# Tuning a minibinder against a restriction endonuclease S subunit

The starting design was a 63-residue, mostly β-strand minibinder set against restriction endonuclease subunit S from Bacteroidales (possibly a single domain of it).

Target sequence: MKSDWKHSGVPFYRAREIAKLSIYGLVDNELYISEEHYNSLKEKFPVPKASDIMISAVGTIGKCYIVKESDKFYYKDASVLCLCNDYQINTKYIYHIMRSEYMLKQMYDNSKGTTVDTITIEKAKQYILPLPPLAEQQRIVAKIEETFSIFDGIQNSLEA

Starting binder: MTYRARDVSVNFDADRPTFTVSGTLVDEDGNEKTVEEELTIDPDSLDRVLWVRLNITGYDDDR

Modelled complex:
Amino acid sequence: MKSDWKHSGVPFYRAREIAKLSIYGLVDNELYISEEHYNSLKEKFPVPKASDIMISAVGTIGKCYIVKESDKFYYKDASVLCLCNDYQINTKYIYHIMRSEYMLKQMYDNSKGTTVDTITIEKAKQYILPLPPLAEQQRIVAKIEETFSIFDGIQNSLEA
Amino acid sequence: MTYRARDVSVNFDADRPTFTVSGTLVDEDGNEKTVEEELTIDPDSLDRVLWVRLNITGYDDDR
Repeated sequence: MKSDWKHSGVPFYRAREIAKLSIYGLVDNELYISEEHYNSLKEKFPVPKASDIMISAVGTIGKCYIVKESDKFYYKDASVLCLCNDYQINTKYIYHIMRSEYMLKQMYDNSKGTTVDTITIEKAKQYILPLPPLAEQQRIVAKIEETFSIFDGIQNSLEA
Repeated sequence: MTYRARDVSVNFDADRPTFTVSGTLVDEDGNEKTVEEELTIDPDSLDRVLWVRLNITGYDDDR
């Protein structure tokens, strides 16, 4: 049975794999679907594309992974959400605000009353966030990342 | 003398509206100092901020 599982093909991610990608930037995936199955899904449904954001929706909710140009995968329904990038939205801007307490509060407020923390697509579509003009999004991202770089520089100096 | 940074985070206060990047600097004696960098949305852009819902998709929609 395990010997029949594909060790190649198109990776199939669950919330667990998305969380690992969010934290570590990589995952050792054991689940794959055939190229044929992937192409069938692609013809019927959107597939993750570069600059989309994958979001863990069960268990440890709200972990975010930005889809790379080199990525090709599909994902488990009900446990992973895909935020589709709009041409007028800076992906890093959305990434930073999705990880903020402002967004996490909306996610956890909507998961109240469940045995396991869960985000449904219906509830996720109710989340609201501020979208300034694209140039301002770029400025905000640049400043946030500049500040992170300063903190990293301080930390590296202490470790040397 | 240098500092170690820990607890670095980004937050957003929707009422102001303001992003805050914060962290804690720790010197070699263990003294701590919290630093914050506030980033308000440019006042010239405030009237052009849209409050939008996310474009989310997944199997629950139609799969």

All structures and binding outcomes here were computed from modelled complexes, not measured.

Binder residues V8, V10, F19 and V21 covered a helical target surface including I140, I144, F148 and F151, while binder F12 lay against target I97, Y102 and P130. The binder's fourth strand paired with the target backbone at L129 and L131, and its tail reached target L81 through C84.

## 1. N11V/L50F/I56L

N11V/L50F/I56L ranked worse than the starting baseline. Binder N11 had hydrogen-bonded to the backbone of target E101, L50 had paired with target L131, and I56 had nestled among target L81, L83, I121 and A124. The variant could not be placed reliably, so the cause remained unclear.

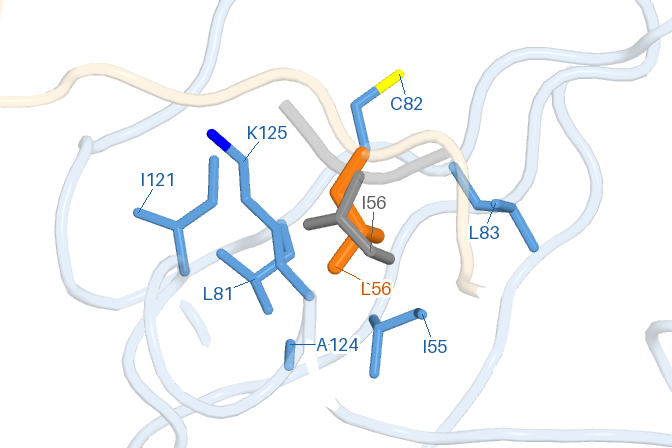
I56L, old side chain gray and new orange, with target residues including L81, L83 and I121 in blue. Here and below, any dashes link polar atoms that lie close in one sampled model; some don't hold up in repeat predictions, and the text doesn't count them.

## 2. I41M

I41M was predicted to be neutral and was not kept. Binder I41 had rested against target E136, whereas methionine only grazed E136 and I140. The more flexible side chain apparently found nothing extra to grip.

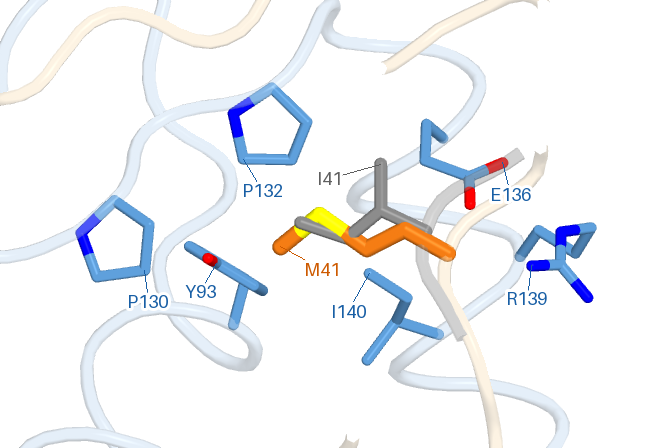
I41M near target P130, P132, E136 and I140.

## 3. F19I/V21R/S45I

Predicted binding was far weaker with F19I/V21R/S45I, and no dependable pose emerged. Binder F19 had contacted target Y93, I97 and I140, V21 had met target I144, T147 and F148, and S45 had touched target E136. Removing a ring and adding a charge on this largely nonpolar surface were both plausible causes, though neither was isolated.

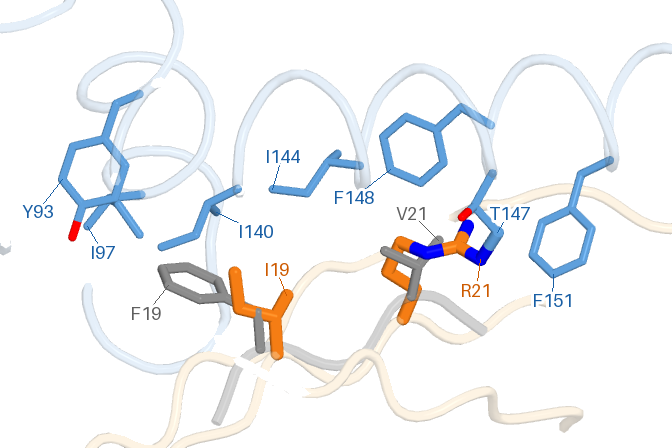
V21R and F19I with target Y93, I97, I140, I144 and F148.

## 4. V10A/N11E/E37A

V10A/N11E/E37A was predicted to be strongly deleterious. The alanines shortened binder V10, previously against target I144 and F148, and binder E37, previously against target T147, while N11E put an acid near target E101. Lost packing may have mattered, but the pose was too uncertain to tell.

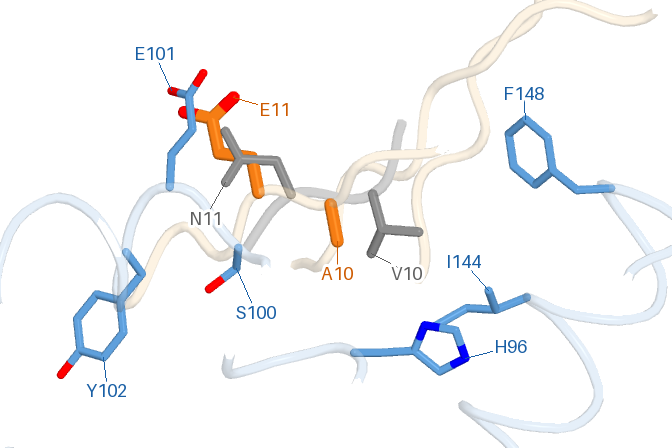
V10A and N11E with target E101, I144 and F148.

## 5. N11E/L50Q/R53P

N11E/L50Q/R53P ranked better and became the baseline. Binder E11 kept the hydrogen bond to target E101's backbone despite their like charges, Q50 still paired with target L131, and P53 still touched target I128.

Next door, binder L54 gained a backbone hydrogen bond with target Y127. Proline restricts backbone rotation and may have favored that pairing, although the changes were not tested separately.

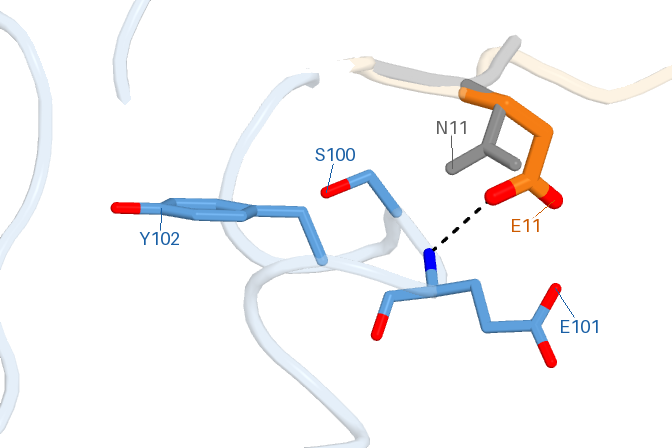
N11E beside target S100, E101 and Y102.

## 6. V8K

With V8K, predicted affinity increased greatly, and the change was carried forward. Binder V8 had contacted target F148 and F151. Lysine kept F148 and added a salt bridge to target D152, probably suiting this spot because its hydrocarbon stem could lie along the ring while its charged tip reached the acid. Nearby, binder Y3 gained contacts with target N156 and E159, and binder R4 with D152.

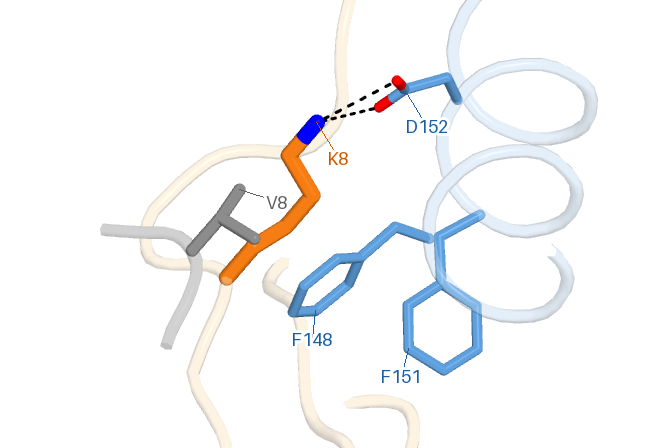
V8K with target F148, F151 and D152.

## 7. V49T

The modelled interface deteriorated with V49T. Threonine touched target P130 and P132 as valine had, but replaced a methyl with a hydroxyl, likely a poorer match for nonpolar proline rings. Elsewhere, binder R4 lost its hold on target D152.

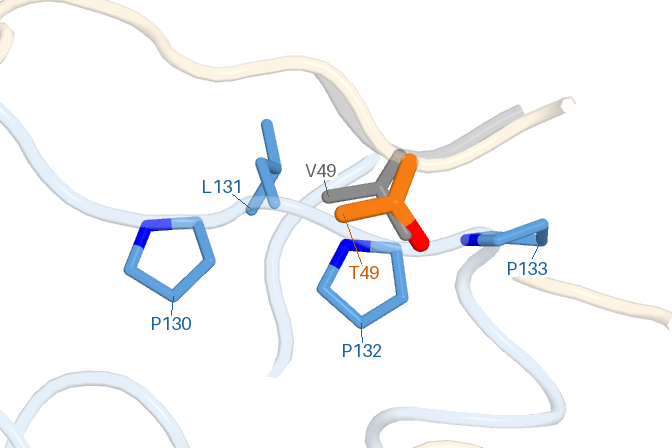
V49T against target P130, L131, P132 and P133.

## 8. Y3D/F12V/A14E

Y3D/F12V/A14E weakened predicted binding. Binder Y3 had engaged target N156 and E159, whereas D3 merely brushed E159, another acid. Binder V12 retained target I97, Y102 and P130 with a smaller side chain, and E14 stayed against target Y102. Charge repulsion or reduced hydrophobic coverage could each have contributed.

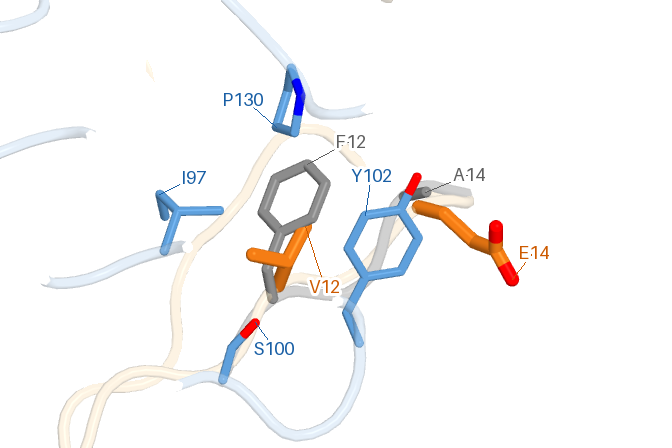
F12V and A14E with target I97, Y102 and P130.

## 9. V49T/D60L/D62I

V49T/D60L/D62I ranked about level with the baseline and was set aside. Binder T49 kept the proline contacts. Binder D60 and D62 had both been near target D77, and their replacements reached target L83 and I121, respectively. Since V49T alone ranked worse, trading tail acids for hydrophobic residues may have offset its cost.

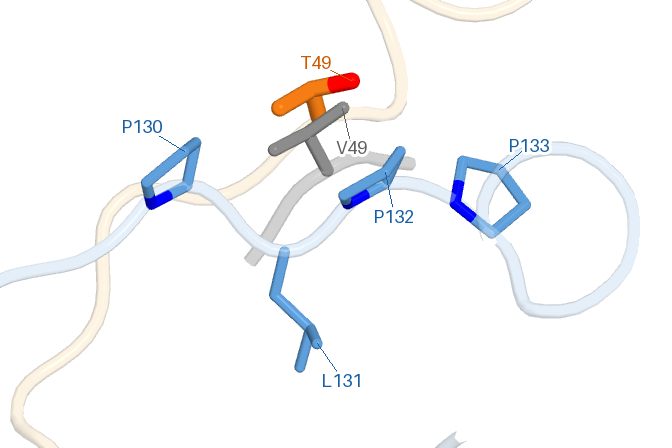
V49T alongside target P130 and P132.

## 10. S22L

S22L was predicted to be deleterious. Both serine and leucine only skimmed target F148 and F151, so local contacts did not explain the result. Farther away, binder Y3 lost its backbone hydrogen bond to target N156.

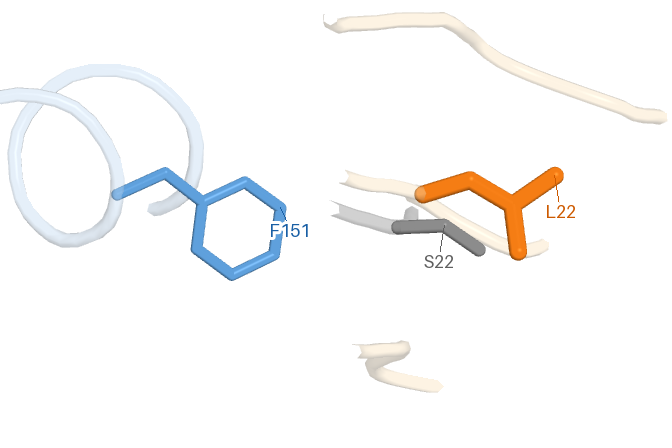
S22L near target F151.

## 11. R4I

Predicted affinity decreased with R4I. Binder R4 had leaned on target D152 and formed a salt bridge with it, while isoleucine found no lasting partner. Backbone hydrogen bonds from binder A5 and V26 to target D152 and Q155 also disappeared, suggesting that the surrounding region loosened.

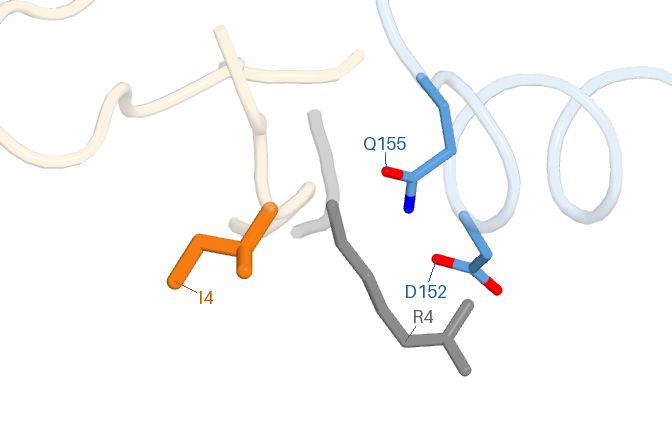
R4I with target D152 and Q155.

## 12. E36D/I41F/D62I

The modelled interface improved with E36D/I41F/D62I, which became the baseline. Binder F41 traded isoleucine's contact with target E136 for P130, P132 and I140, a nonpolar patch suited to a ring. Binder I62 removed a charge near target D77 and settled against target L81 and L83, while binder D36 stayed peripheral.

Either hydrophobic change could have helped. The gain came even though binder T57 lost its backbone pairing with target C82.

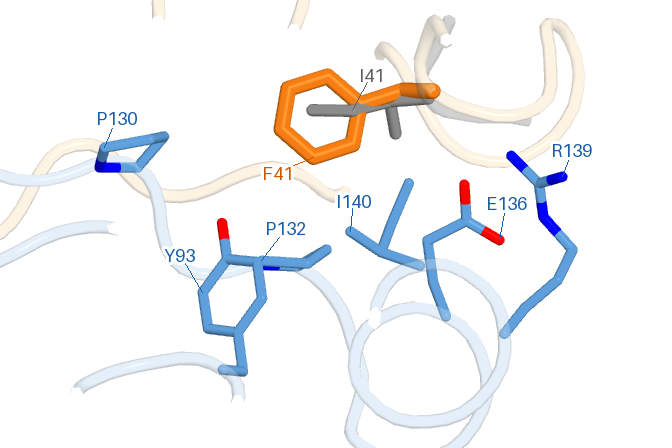
I41F with target P130, P132, E136 and I140.

## 13. E11Q/F12Y/D60E

E11Q/F12Y/D60E ranked worse. Binder Q11 preserved the contacts with target E101, and E60 newly reached target F45, but binder Y12 lost target I97. The added hydroxyl may have fitted that hydrophobic site poorly, although a shift in the pose made blame hard to assign.

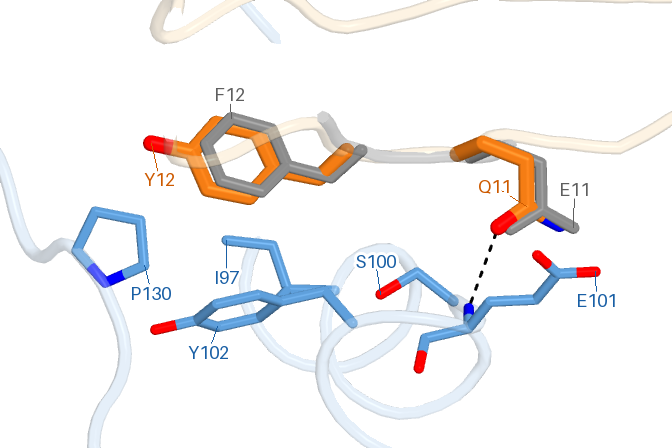
F12Y and E11Q with target I97, E101, Y102 and P130.

## 14. S9K/R48G/P53R

Predicted binding was weaker for S9K/R48G/P53R. Binder position 9 remained marginal, G48 gave up most of arginine's contact with target P133, and R53 met target Q126 instead of I128. The pose shifted, and binder Y3 lost target N156 and E159. Adding glycine and removing proline may have loosened the chain around the pairing strand.

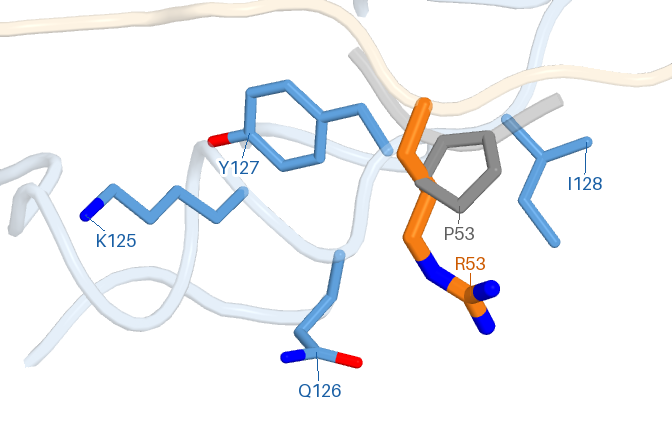
P53R with target K125, Q126, Y127 and I128.

## 15. N55D

N55D left predicted affinity essentially unchanged, so the baseline stood. Binder N55 had touched target K125, but aspartate made no persistent contact. Having an opposite charge nearby was not enough to produce a salt bridge.

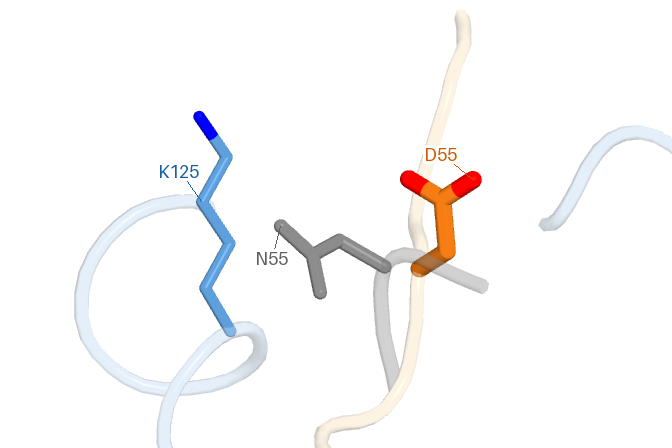
N55D near target K125.

## 16. S22I/L25N/W51V

The modelled interface deteriorated sharply with S22I/L25N/W51V. Binder position 22 stayed at the fringe, N25 lost leucine's contact with target I154, and V51 kept target I128 but no longer spanned to P130 as tryptophan had. Binder Y3 also lost its contacts. Reduced hydrophobic coverage was a likely cause, though no single change could be blamed.

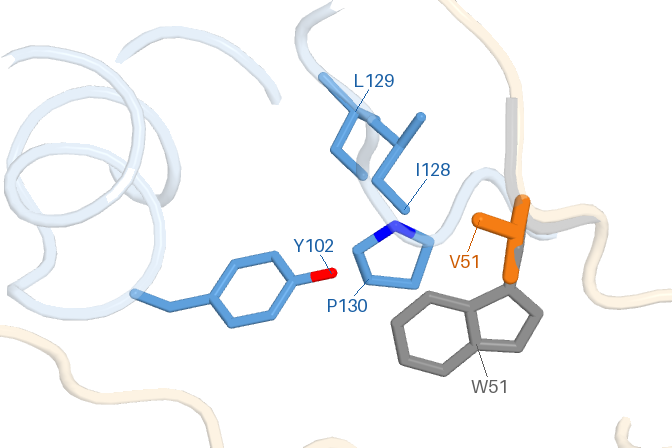
W51V with target Y102, I128 and P130.

## 17. P53N

P53N was neutral in the predictions and was not adopted. In place of proline's contact with target I128, asparagine hydrogen-bonded to the target backbone at K125, Q126 and Y127. Binder L54 lost its own bond to Y127, so gains and losses may have cancelled.

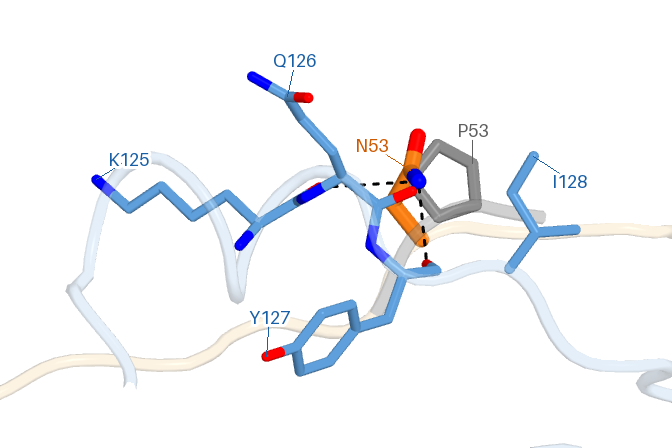
P53N beside target K125, Q126, Y127 and I128.

## 18. Y3S/R4Y/I62L

Y3S/R4Y/I62L ranked about the same, leaving the baseline in place. Binder S3 kept the backbone bond to target N156 and added a hydrogen bond to E159. Binder Y4 lost the salt bridge but, unlike isoleucine earlier, stayed against target D152. Binder L62 left target L81 and L83 as binder I56 returned to L83, perhaps compensating.

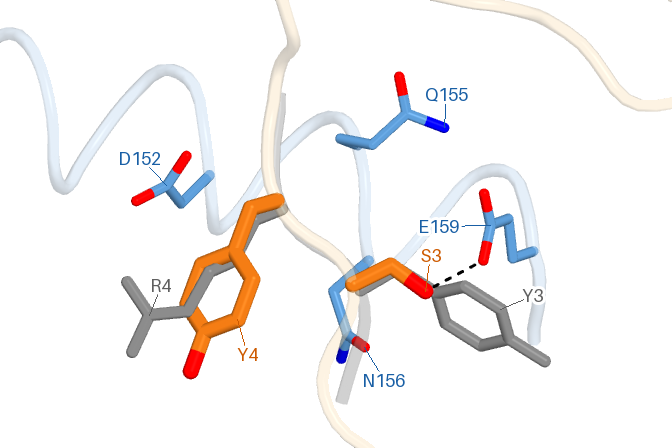
Y3S and R4Y with target D152, N156 and E159.

## The best design and what the predictions favored

The best design was variant 12, which carried V8K/N11E/E36D/I41F/L50Q/R53P/D62I and ranked far better than the start, with a confidently predicted interface.

Final binder: MTYRARDKSVEFDADRPTFTVSGTLVDEDGNEKTVDEELTFDPDSLDRVQWVPLNITGYDDIR

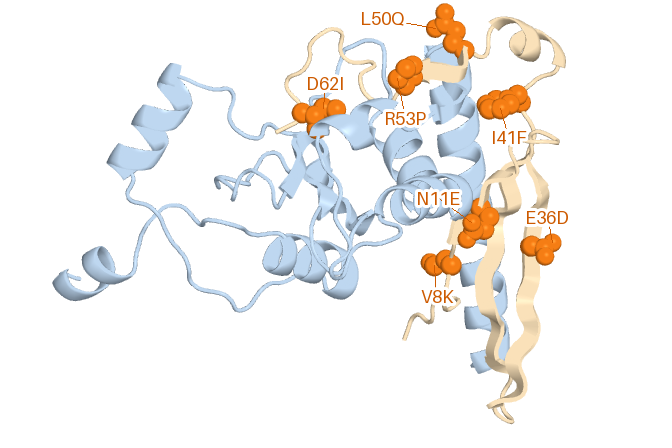
The final complex, with the target pale blue, the binder pale orange and side chains that differ from the start as orange spheres.

The predictions favored a broad hydrophobic face, with binder V10, F19 and V21 on the target helices, L25 against target I154, and F12, F41, V49 and W51 around target P130. They also favored backbone pairing along target Y127 to L131, with proline or asparagine at binder position 53, and were compatible with a hydrophobic tail near target L83.

The clearest single gain came from lysine at binder position 8, spanning target F148 and D152. Binder position 4 appeared to need a side chain that stayed against D152, though not necessarily through a salt bridge.

The predictions argued against V49T, S22L and R4I individually. Combinations that shrank interface aromatics or put polar groups into the hydrophobic face also fared poorly, although the share of each change remained uncertain.